# Reading an antibody interface with a P-type ATPase

The starting design is an antibody Fv directed at a sequence from an Alcaligenaceae P-type ATPase (HAD superfamily, subfamily IC).

Target: MQIGVLKLAGLETEQCAATLAGALKAINGVNAVEVSFKNSKATVSFNEDQVSSQRLQVAVEDAGYQIAKPVHGEDGACCGGCGG

Starting design: VH: EVQLVESGGGLVQPGGSLRLSCAASGFTFSVFRMNWVRQAPGKGLEWVGEIRTKANSYTTHYAESVKGRFTISRDDSKNSLYLQMNSLKTEDTAVYYCARLSRFDFKDDSGKGKGSPWGQGTTVTVSS VL: DIVMTQTPLSLSVTPGQPASISCKSSQSLLYLKRFNLLNWVLQKPGQSPQRLIYEASLRSSGVPDRFSGSGSGTDFTLKISRVEAEDVGVYYCMQSKSGYTFGQGTKLEIK

This is the structural model for those sequences.
């Protein structure tokens, strides 16, 4: 069992959060889902032998929502000239 | 349990039009992409197209063989998927399946109950 | 469009013997440098299709362990370790990276 936290973008309403929670919970290997509209996060309990955390990101995108990207890479991690 | 039931198939002449419907039940229809797949008599499966969710602005994608002639739509309030087929050709003759295709193994995909993420199909015959 | 090519197109197998089906894609099916978005689908006579394998090698729930998938990138294989009478039907590979496209199908028959 693993706990994954996914930072989300594109949640517009509480209903969107509930709908996304239903979509994620339908995936085999997912045990529990909490989607916080207020915090723009999905917290997922899953069996890592059946589904990976990267796979959950794909599932969010397939449901029509987005994984939020860090501003300027990461909090305070980027220096001038940090490239790919 | 997942059920998909197609309807609206029939006999139509070349150049004609036909609208297929798919009624969904047993899952939260509005959160899934939906697809049409067809199978010509004695031939293999051919993906026709997809429609995405409201979150993706109901964006559609089509196989090249039907692009410009077929239109996929959905009504989430009625749990229904549609295929509008215009300018029909004899090579469009097929069984048309409604399907919830997925990159994932969903809990309700196993076939342990009565449900299936594929419908039984509806037959379209385009013949003069 | 991603073109999927299967070989063989027809296969006749004595019960209890292994079977192997090859699928090649015109483009890499690798997604996020990790997931091969390749599926195997079986259509038994008179039935709607059913998925056997997703992500190249993962069995869908309820699929017997005599079915195994392998491969990466553009080259994929479905193996049946011991063919049974209920395995008769047409096997399709299907990519799910960019839309969905099917191979031509491989008809499996029992001799």
């Amino acid at each position: 069992m693993q706990i994954g936290v996914l930072k989300l973008a594109g949640l517009e309403t509480e209903q969107c959060a509930a709908t996304l929670a239903g979509a994620l919970k339908a995936i085999n290997g997912v045990n529990a889902v909490e989607v916080s509209f207020k915090n723009s996060k999905a917290t997922v309990s899953f069996n890592e032998d059946q589904v990976s955390s990267q796979r959950l990101q794909v599932a969010v995108e397939d449901a029509g929502y987005q994984i939020a990207k860090p501003v300027h890479g990461e909090d305070g991690a980027c220096c001038g000239g940090c490239g790919g | 349990e997942v059920q998909l039931v197609e309807s609206g198939g029939g006999l139509v002449q070349p150049g004609g039009s036909l609208r297929l419907s798919c009624a969904a039940s047993g899952f939260t229809f509005s959160v899934f992409r939906m697809n049409w797949v067809r199978q010509a008599p004695g031939k293999g499966l051919e993906w026709v197209g997809e429609i995405r969710t409201k979150a993706n602005s109901y964006t559609t994608h089509y196989a090249e063989s039907v692009k410009g002639r077929f239109t996929i739509s959905r009504d989430d309030s009625k749990n229904s998927l549609y295929l509008q087929m215009n300018s029909l050709k004899t090579e469009d003759t097929a069984v048309y399946y409604c399907a919830r295709l997925s990159r994932f193994d969903f809990k309700d995909d196993s076939g342990k109950g009565k449900g299936s993420p594929w419908g039984q199909g509806t037959t379209v015959t385009v013949s003069s | 469009d991603i073109v999927m090519t299967q070989t063989p197109l027809s296969l006749s197998v004595t019960p209890g013997q292994p079977a192997s089906i090859s699928c090649k894609s015109s483009q890499s099916l690798l997604y996020l440098k990790r997931f091969n978005l390749l599926n195997w689908v079986l259509q038994k006579p008179g039935q709607s299709p059913q998925r056997l394998i997703y992500e190249a090698s993962l069995r869908s729930s309820g699929v017997p362990d005599r079915f195994s998938g392998s491969g990466s990138g553009t080259d994929f294989t479905l193996k049946i370790s011991r063919v049974e009478a209920e395995d008769v039907g047409v096997y399709y590979c299907m990519q799910s990276k960019s839309g969905y496209t099917f191979g031509q199908g491989t008809k499996l028959e029992i001799k």

Numbering runs sequentially along each chain. All structures and outcomes here are computed predictions about the interface, not measurements.

In CDR-H3, heavy-chain R103 and F104 face the target helix spanning R55 to D62, while heavy-chain D105, F106 and K107 meet target A26 to N28. Light-chain Y31 and F35 rest against target V58. Salt bridges join heavy-chain R33 and R103 to target D62, and light-chain E55 to target R55.

Each design modifies the incumbent, the best design so far.

## Around target I27 and V58

Would heavy-chain F106Y/G113P with light-chain L37F make a stronger or weaker candidate?

Stronger, by prediction, and it becomes the incumbent. Light-chain F37 reaches target V58, where leucine had no steady contact. Heavy-chain Y106 keeps the packing on target A26 and I27, and heavy-chain P113 grazes target N28. Better hydrophobic coverage may help, but the pose shifts and no change is isolated.

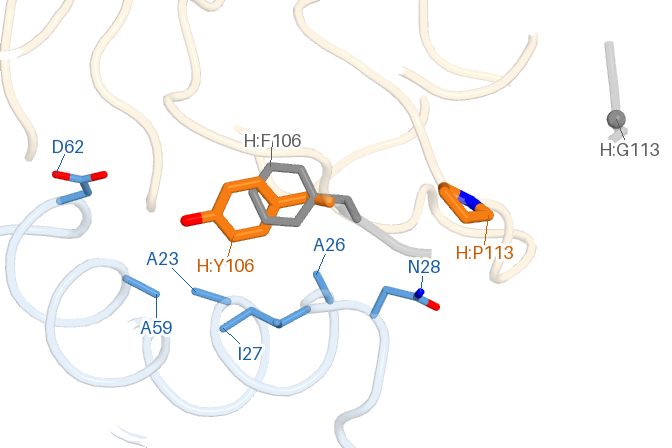
Heavy-chain F106Y/G113P near target A26, I27 and N28, with old side chains gray, new ones orange and target residues blue. In every panel, a dashed line is a polar contact in that particular model; the text goes by what most predictions agree on, which may be fewer bonds.

How does heavy-chain S30D with light-chain Y31L alter the interaction?

The predicted interaction is greatly diminished. Light-chain Y31 packs on target V58 and hydrogen-bonds to target E61; leucine, lacking ring and hydroxyl, meets target G83 instead in a shifted pose. Heavy-chain position 30 also loses its faint touch on target T19.

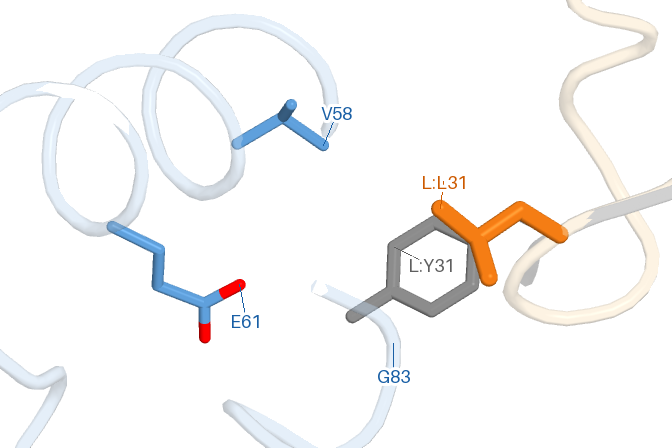
Light-chain Y31L with target V58, E61 and G83.

What does heavy-chain A55V with light-chain Y31A do to the interaction?

It is predicted to loosen sharply, and no reliable pose emerges. Valine may crowd target G64 and Y65, where heavy-chain A55 fits, while light-chain A31 probably cannot reach target V58 or E61.

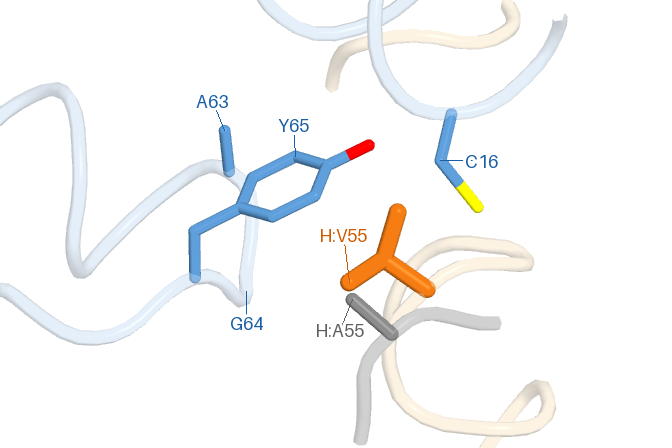
Heavy-chain A55V with target G64 and Y65.

Would heavy-chain F104E/Y106F bind more strongly or more weakly?

More weakly, the prediction suggests. Glutamate gives up the ring's packing on target R55 and V58 and brings negative charge near target D62, a likely repulsion. Heavy-chain F106 still covers target A26 and I27.

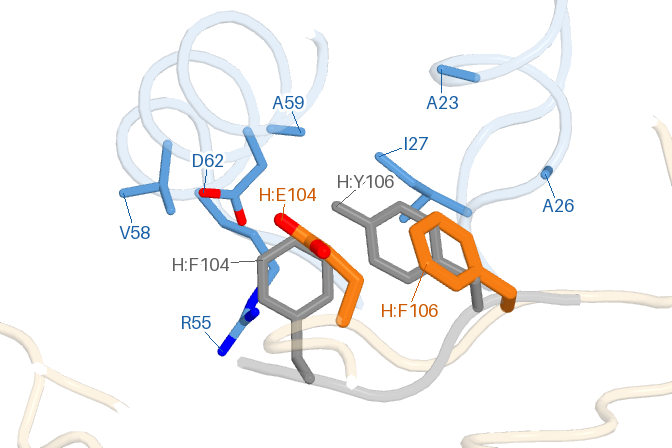
Heavy-chain F104E/Y106F with target I27, V58 and D62.

How does heavy-chain Y106F/S110N/P113G affect the interaction?

The modelled interaction is diminished. Phenylalanine keeps tyrosine's packing, glycine loses proline's brush with target N28, and heavy-chain position 110 has no steady contact either way. Elsewhere, packing on target A63 and G64 is reduced. Removing proline may make the loop floppier.

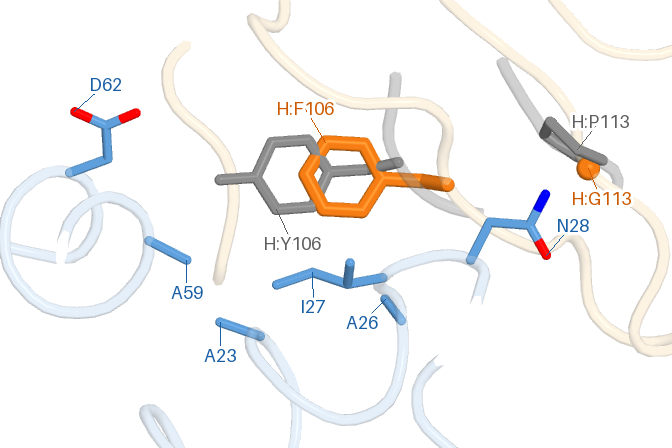
Heavy-chain Y106F/P113G with target A26, I27 and N28.

What happens with heavy-chain Y106F and light-chain F37H?

The computed interaction loosens. Heavy-chain position 106 keeps its partners, but the more polar histidine loses the contact between light-chain F37 and target V58, which plausibly prefers a hydrophobic neighbor.

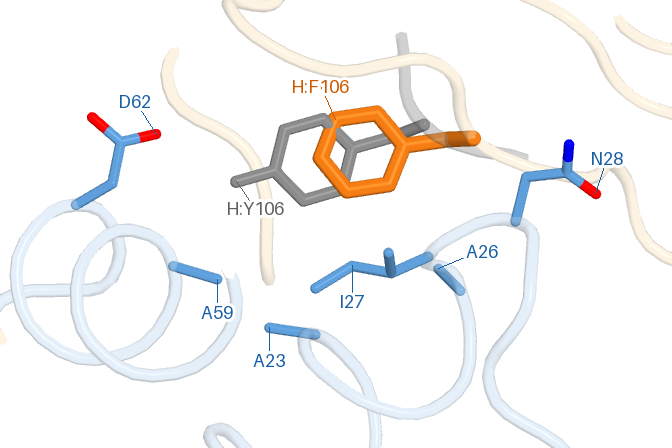
Heavy-chain Y106F with target A26 and I27.

## The target helices and the G64 loop

Would heavy-chain V31I with light-chain G99L be a stronger or weaker candidate?

Stronger, as modelled, and both changes carry forward. Isoleucine packs on target A23, whereas valine also reaches target T19. Light-chain position 99 makes no steady contact before or after. Heavy-chain R33 gains a hydrogen bond to the backbone of target D62, so the benefit may be indirect.

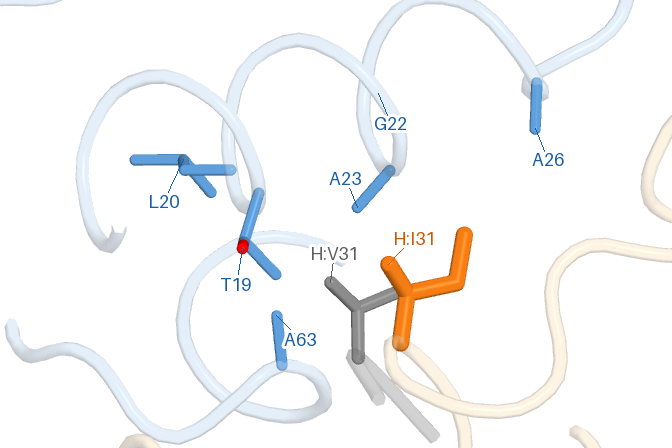
Heavy-chain V31I with target T19 and A23.

How does heavy-chain N56H with light-chain F35H alter the interaction?

It is predicted to diminish. The histidines add hydrogen bonds to the backbones of target G64 and Q54, respectively. However, light-chain position 35 stops packing on target R55, the pose shifts, and heavy-chain A55 leaves target G64 and Y65. The new bonds apparently fail to repay the lost packing.

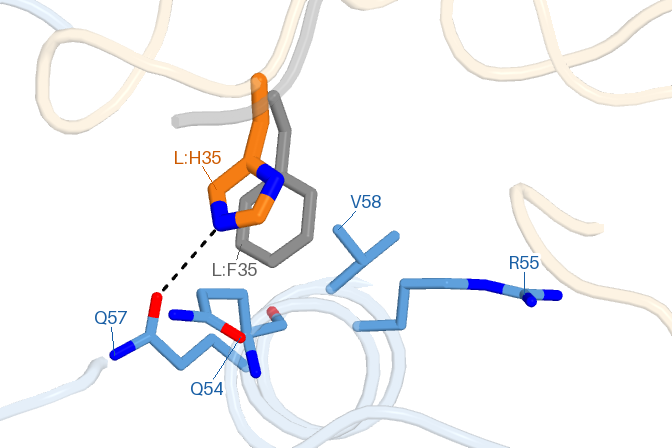
Light-chain F35H with target Q54, R55 and V58, the old binder overlaid on the new pose.

What does heavy-chain N56Q/F104P do to the interaction?

It loosens greatly in the prediction. Glutamine preserves the contact with target G64, but proline keeps only target R55, losing target I27 and A59. It probably underfills this hydrophobic patch and may distort the loop.

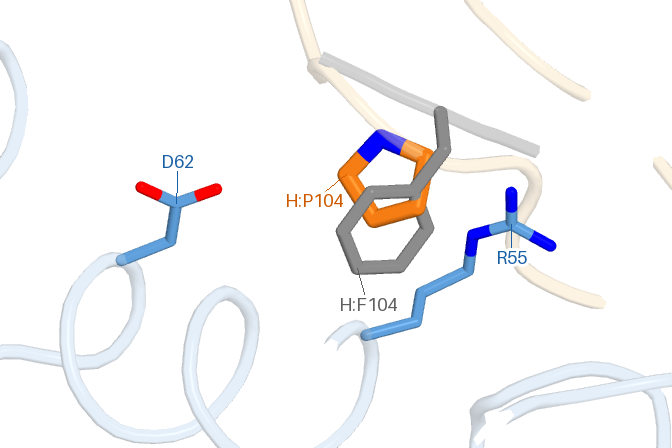
Heavy-chain F104P with target R55 and D62, the old binder overlaid on the new pose.

## CDR-H3 and the target's N28 loop

Would heavy-chain Y106F/K107Q strengthen or weaken the candidate?

It is expected to weaken it greatly. Phenylalanine retains its packing, and glutamine adds hydrogen bonds to the backbones of target K25, I27 and V30. The pose shifts and light-chain Y31 loses its bond to target E61, but the contacts do not explain so large a decline.

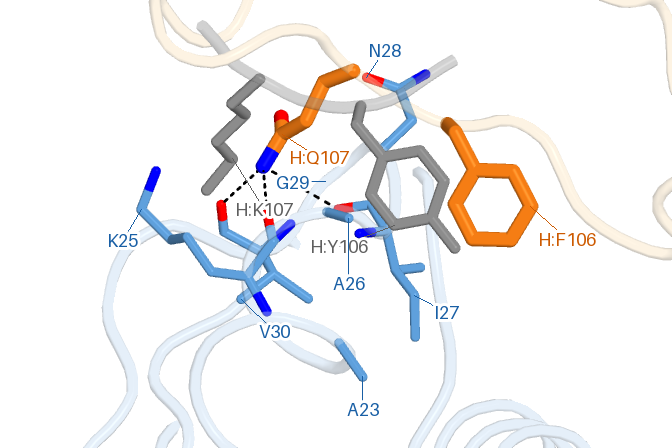
Heavy-chain Y106F/K107Q with target K25, I27 and V30.

How does heavy-chain A55M/Y106V/K107Y alter the interaction?

Predicted binding is greatly diminished, with no dependable pose. Methionine may be too bulky beside target G64 and Y65, while the other changes may spoil the fit along target A26 to N28.

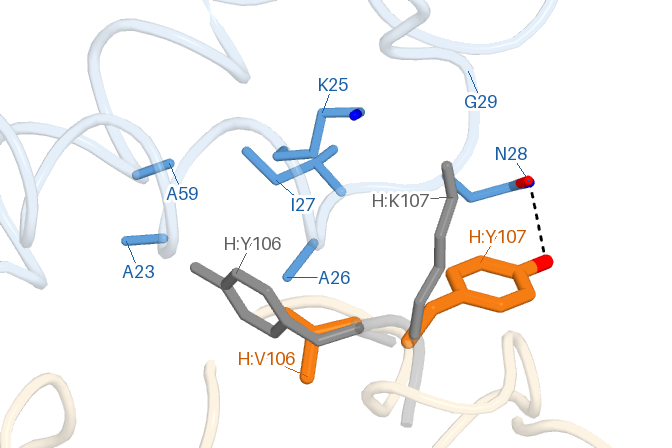
Heavy-chain Y106V/K107Y with target A26, I27 and N28.

What follows from heavy-chain R33S/K107Q with light-chain Y31G?

The modelled interaction loosens severely, and the pose is uncertain. The design removes a salt-bridge partner of target D62, the lysine beside target N28 and a ring on target V58; any of these could matter.

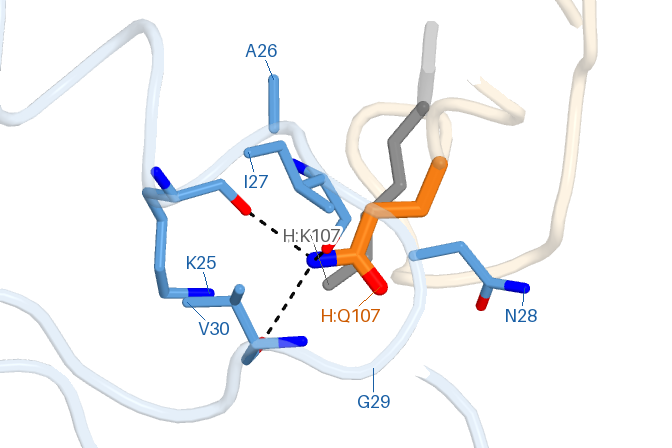
Heavy-chain K107Q with target A26 and N28.

## CDR-L2 and the target's R55 helix

Would light-chain S60D make a stronger or weaker candidate?

Stronger, by computation, and it becomes the incumbent. Neither serine nor aspartate steadily contacts the target, so the effect appears indirect. Heavy-chain D105 regains packing and hydrogen bonds with target N28. Light-chain Y31 loses its bond to target E61, suggesting that bond is dispensable.

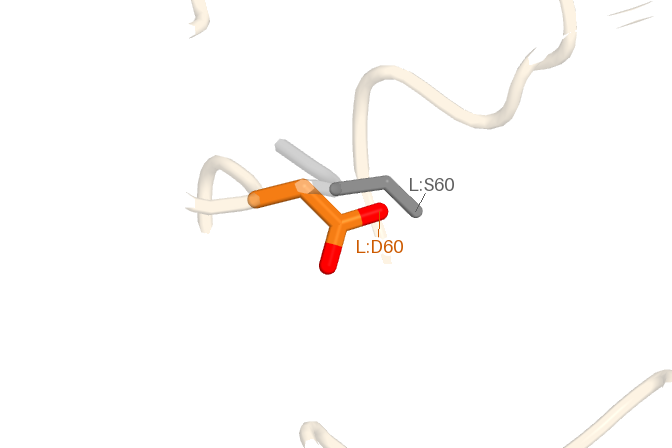
Light-chain S60D, with no target residue close enough to draw.

How does light-chain F35Y/S61H alter the interaction?

The predicted interaction is much diminished. Tyrosine hydrogen-bonds to target S52 and the backbone of target R55 but leaves target V58, while histidine loses serine's slight touch on target N28. Again, polar bonds may be poor compensation for packing at light-chain position 35.

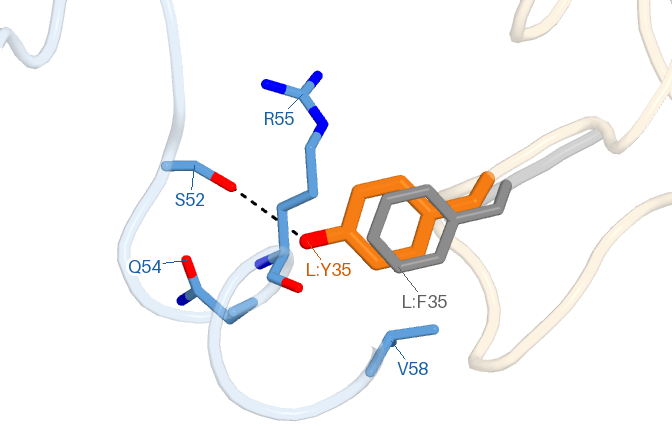
Light-chain F35Y with target S52, R55 and V58.

What does heavy-chain F104L/K114D do to the interaction?

It tightens the modelled interaction, and both changes are kept. Leucine covers target R55, V58 and A59 as phenylalanine does, so a ring seems unnecessary. Heavy-chain position 114 has no steady contact either way. Light-chain Y31 regains target E61, and light-chain F37 regains target V58. Neither change can be credited alone.

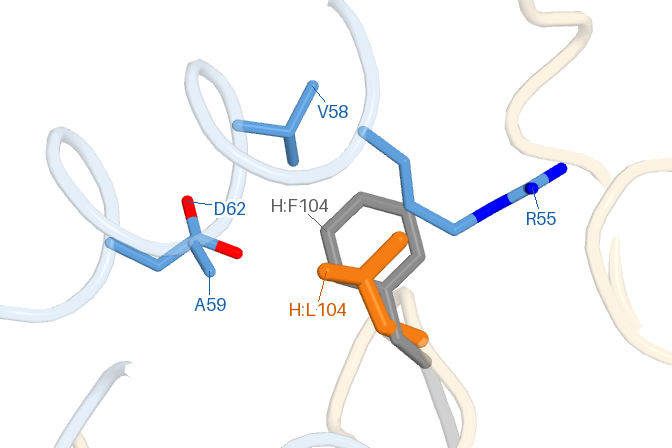
Heavy-chain F104L with target R55, V58 and A59.

## The whole interface

The best design carries heavy-chain V31I/F104L/F106Y/G113P/K114D and light-chain L37F/S60D/G99L. It is predicted to bind far better than the start, with a confidently modelled interface.

Final design: VH: EVQLVESGGGLVQPGGSLRLSCAASGFTFSIFRMNWVRQAPGKGLEWVGEIRTKANSYTTHYAESVKGRFTISRDDSKNSLYLQMNSLKTEDTAVYYCARLSRLDYKDDSGKPDGSPWGQGTTVTVSS VL: DIVMTQTPLSLSVTPGQPASISCKSSQSLLYLKRFNFLNWVLQKPGQSPQRLIYEASLRDSGVPDRFSGSGSGTDFTLKISRVEAEDVGVYYCMQSKSLYTFGQGTKLEIK

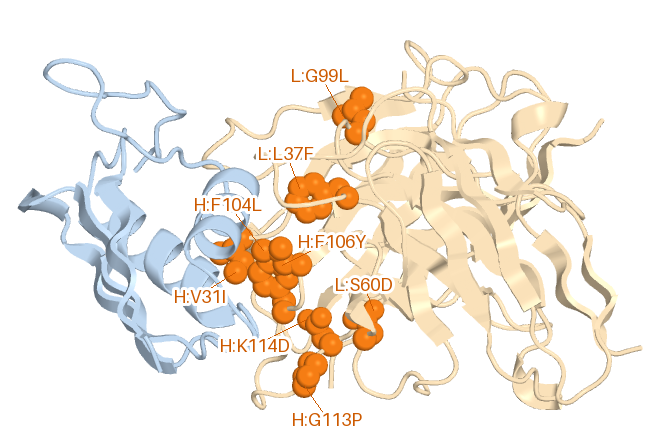
The final complex, with the target pale blue, the binder pale orange and changed side chains as orange spheres.

The predictions favor hydrophobic cover around target V58: leucine or phenylalanine at heavy-chain position 104, with light-chain Y31, F35 and F37. Complementary charges flank it, heavy-chain R33 and R103 meeting target D62 and light-chain E55 meeting target R55. They also favor heavy-chain D105, Y106 and K107 along target A26 to N28, small heavy-chain A55 beside target G64, and aspartate at light-chain position 60.

They disfavor designs with glutamate or proline at heavy-chain position 104, more polar rings at light-chain positions 35 and 37, or replacements for light-chain Y31 or heavy-chain Y106 and K107. Only light-chain S60D is tested alone, so the other preferences remain inferences.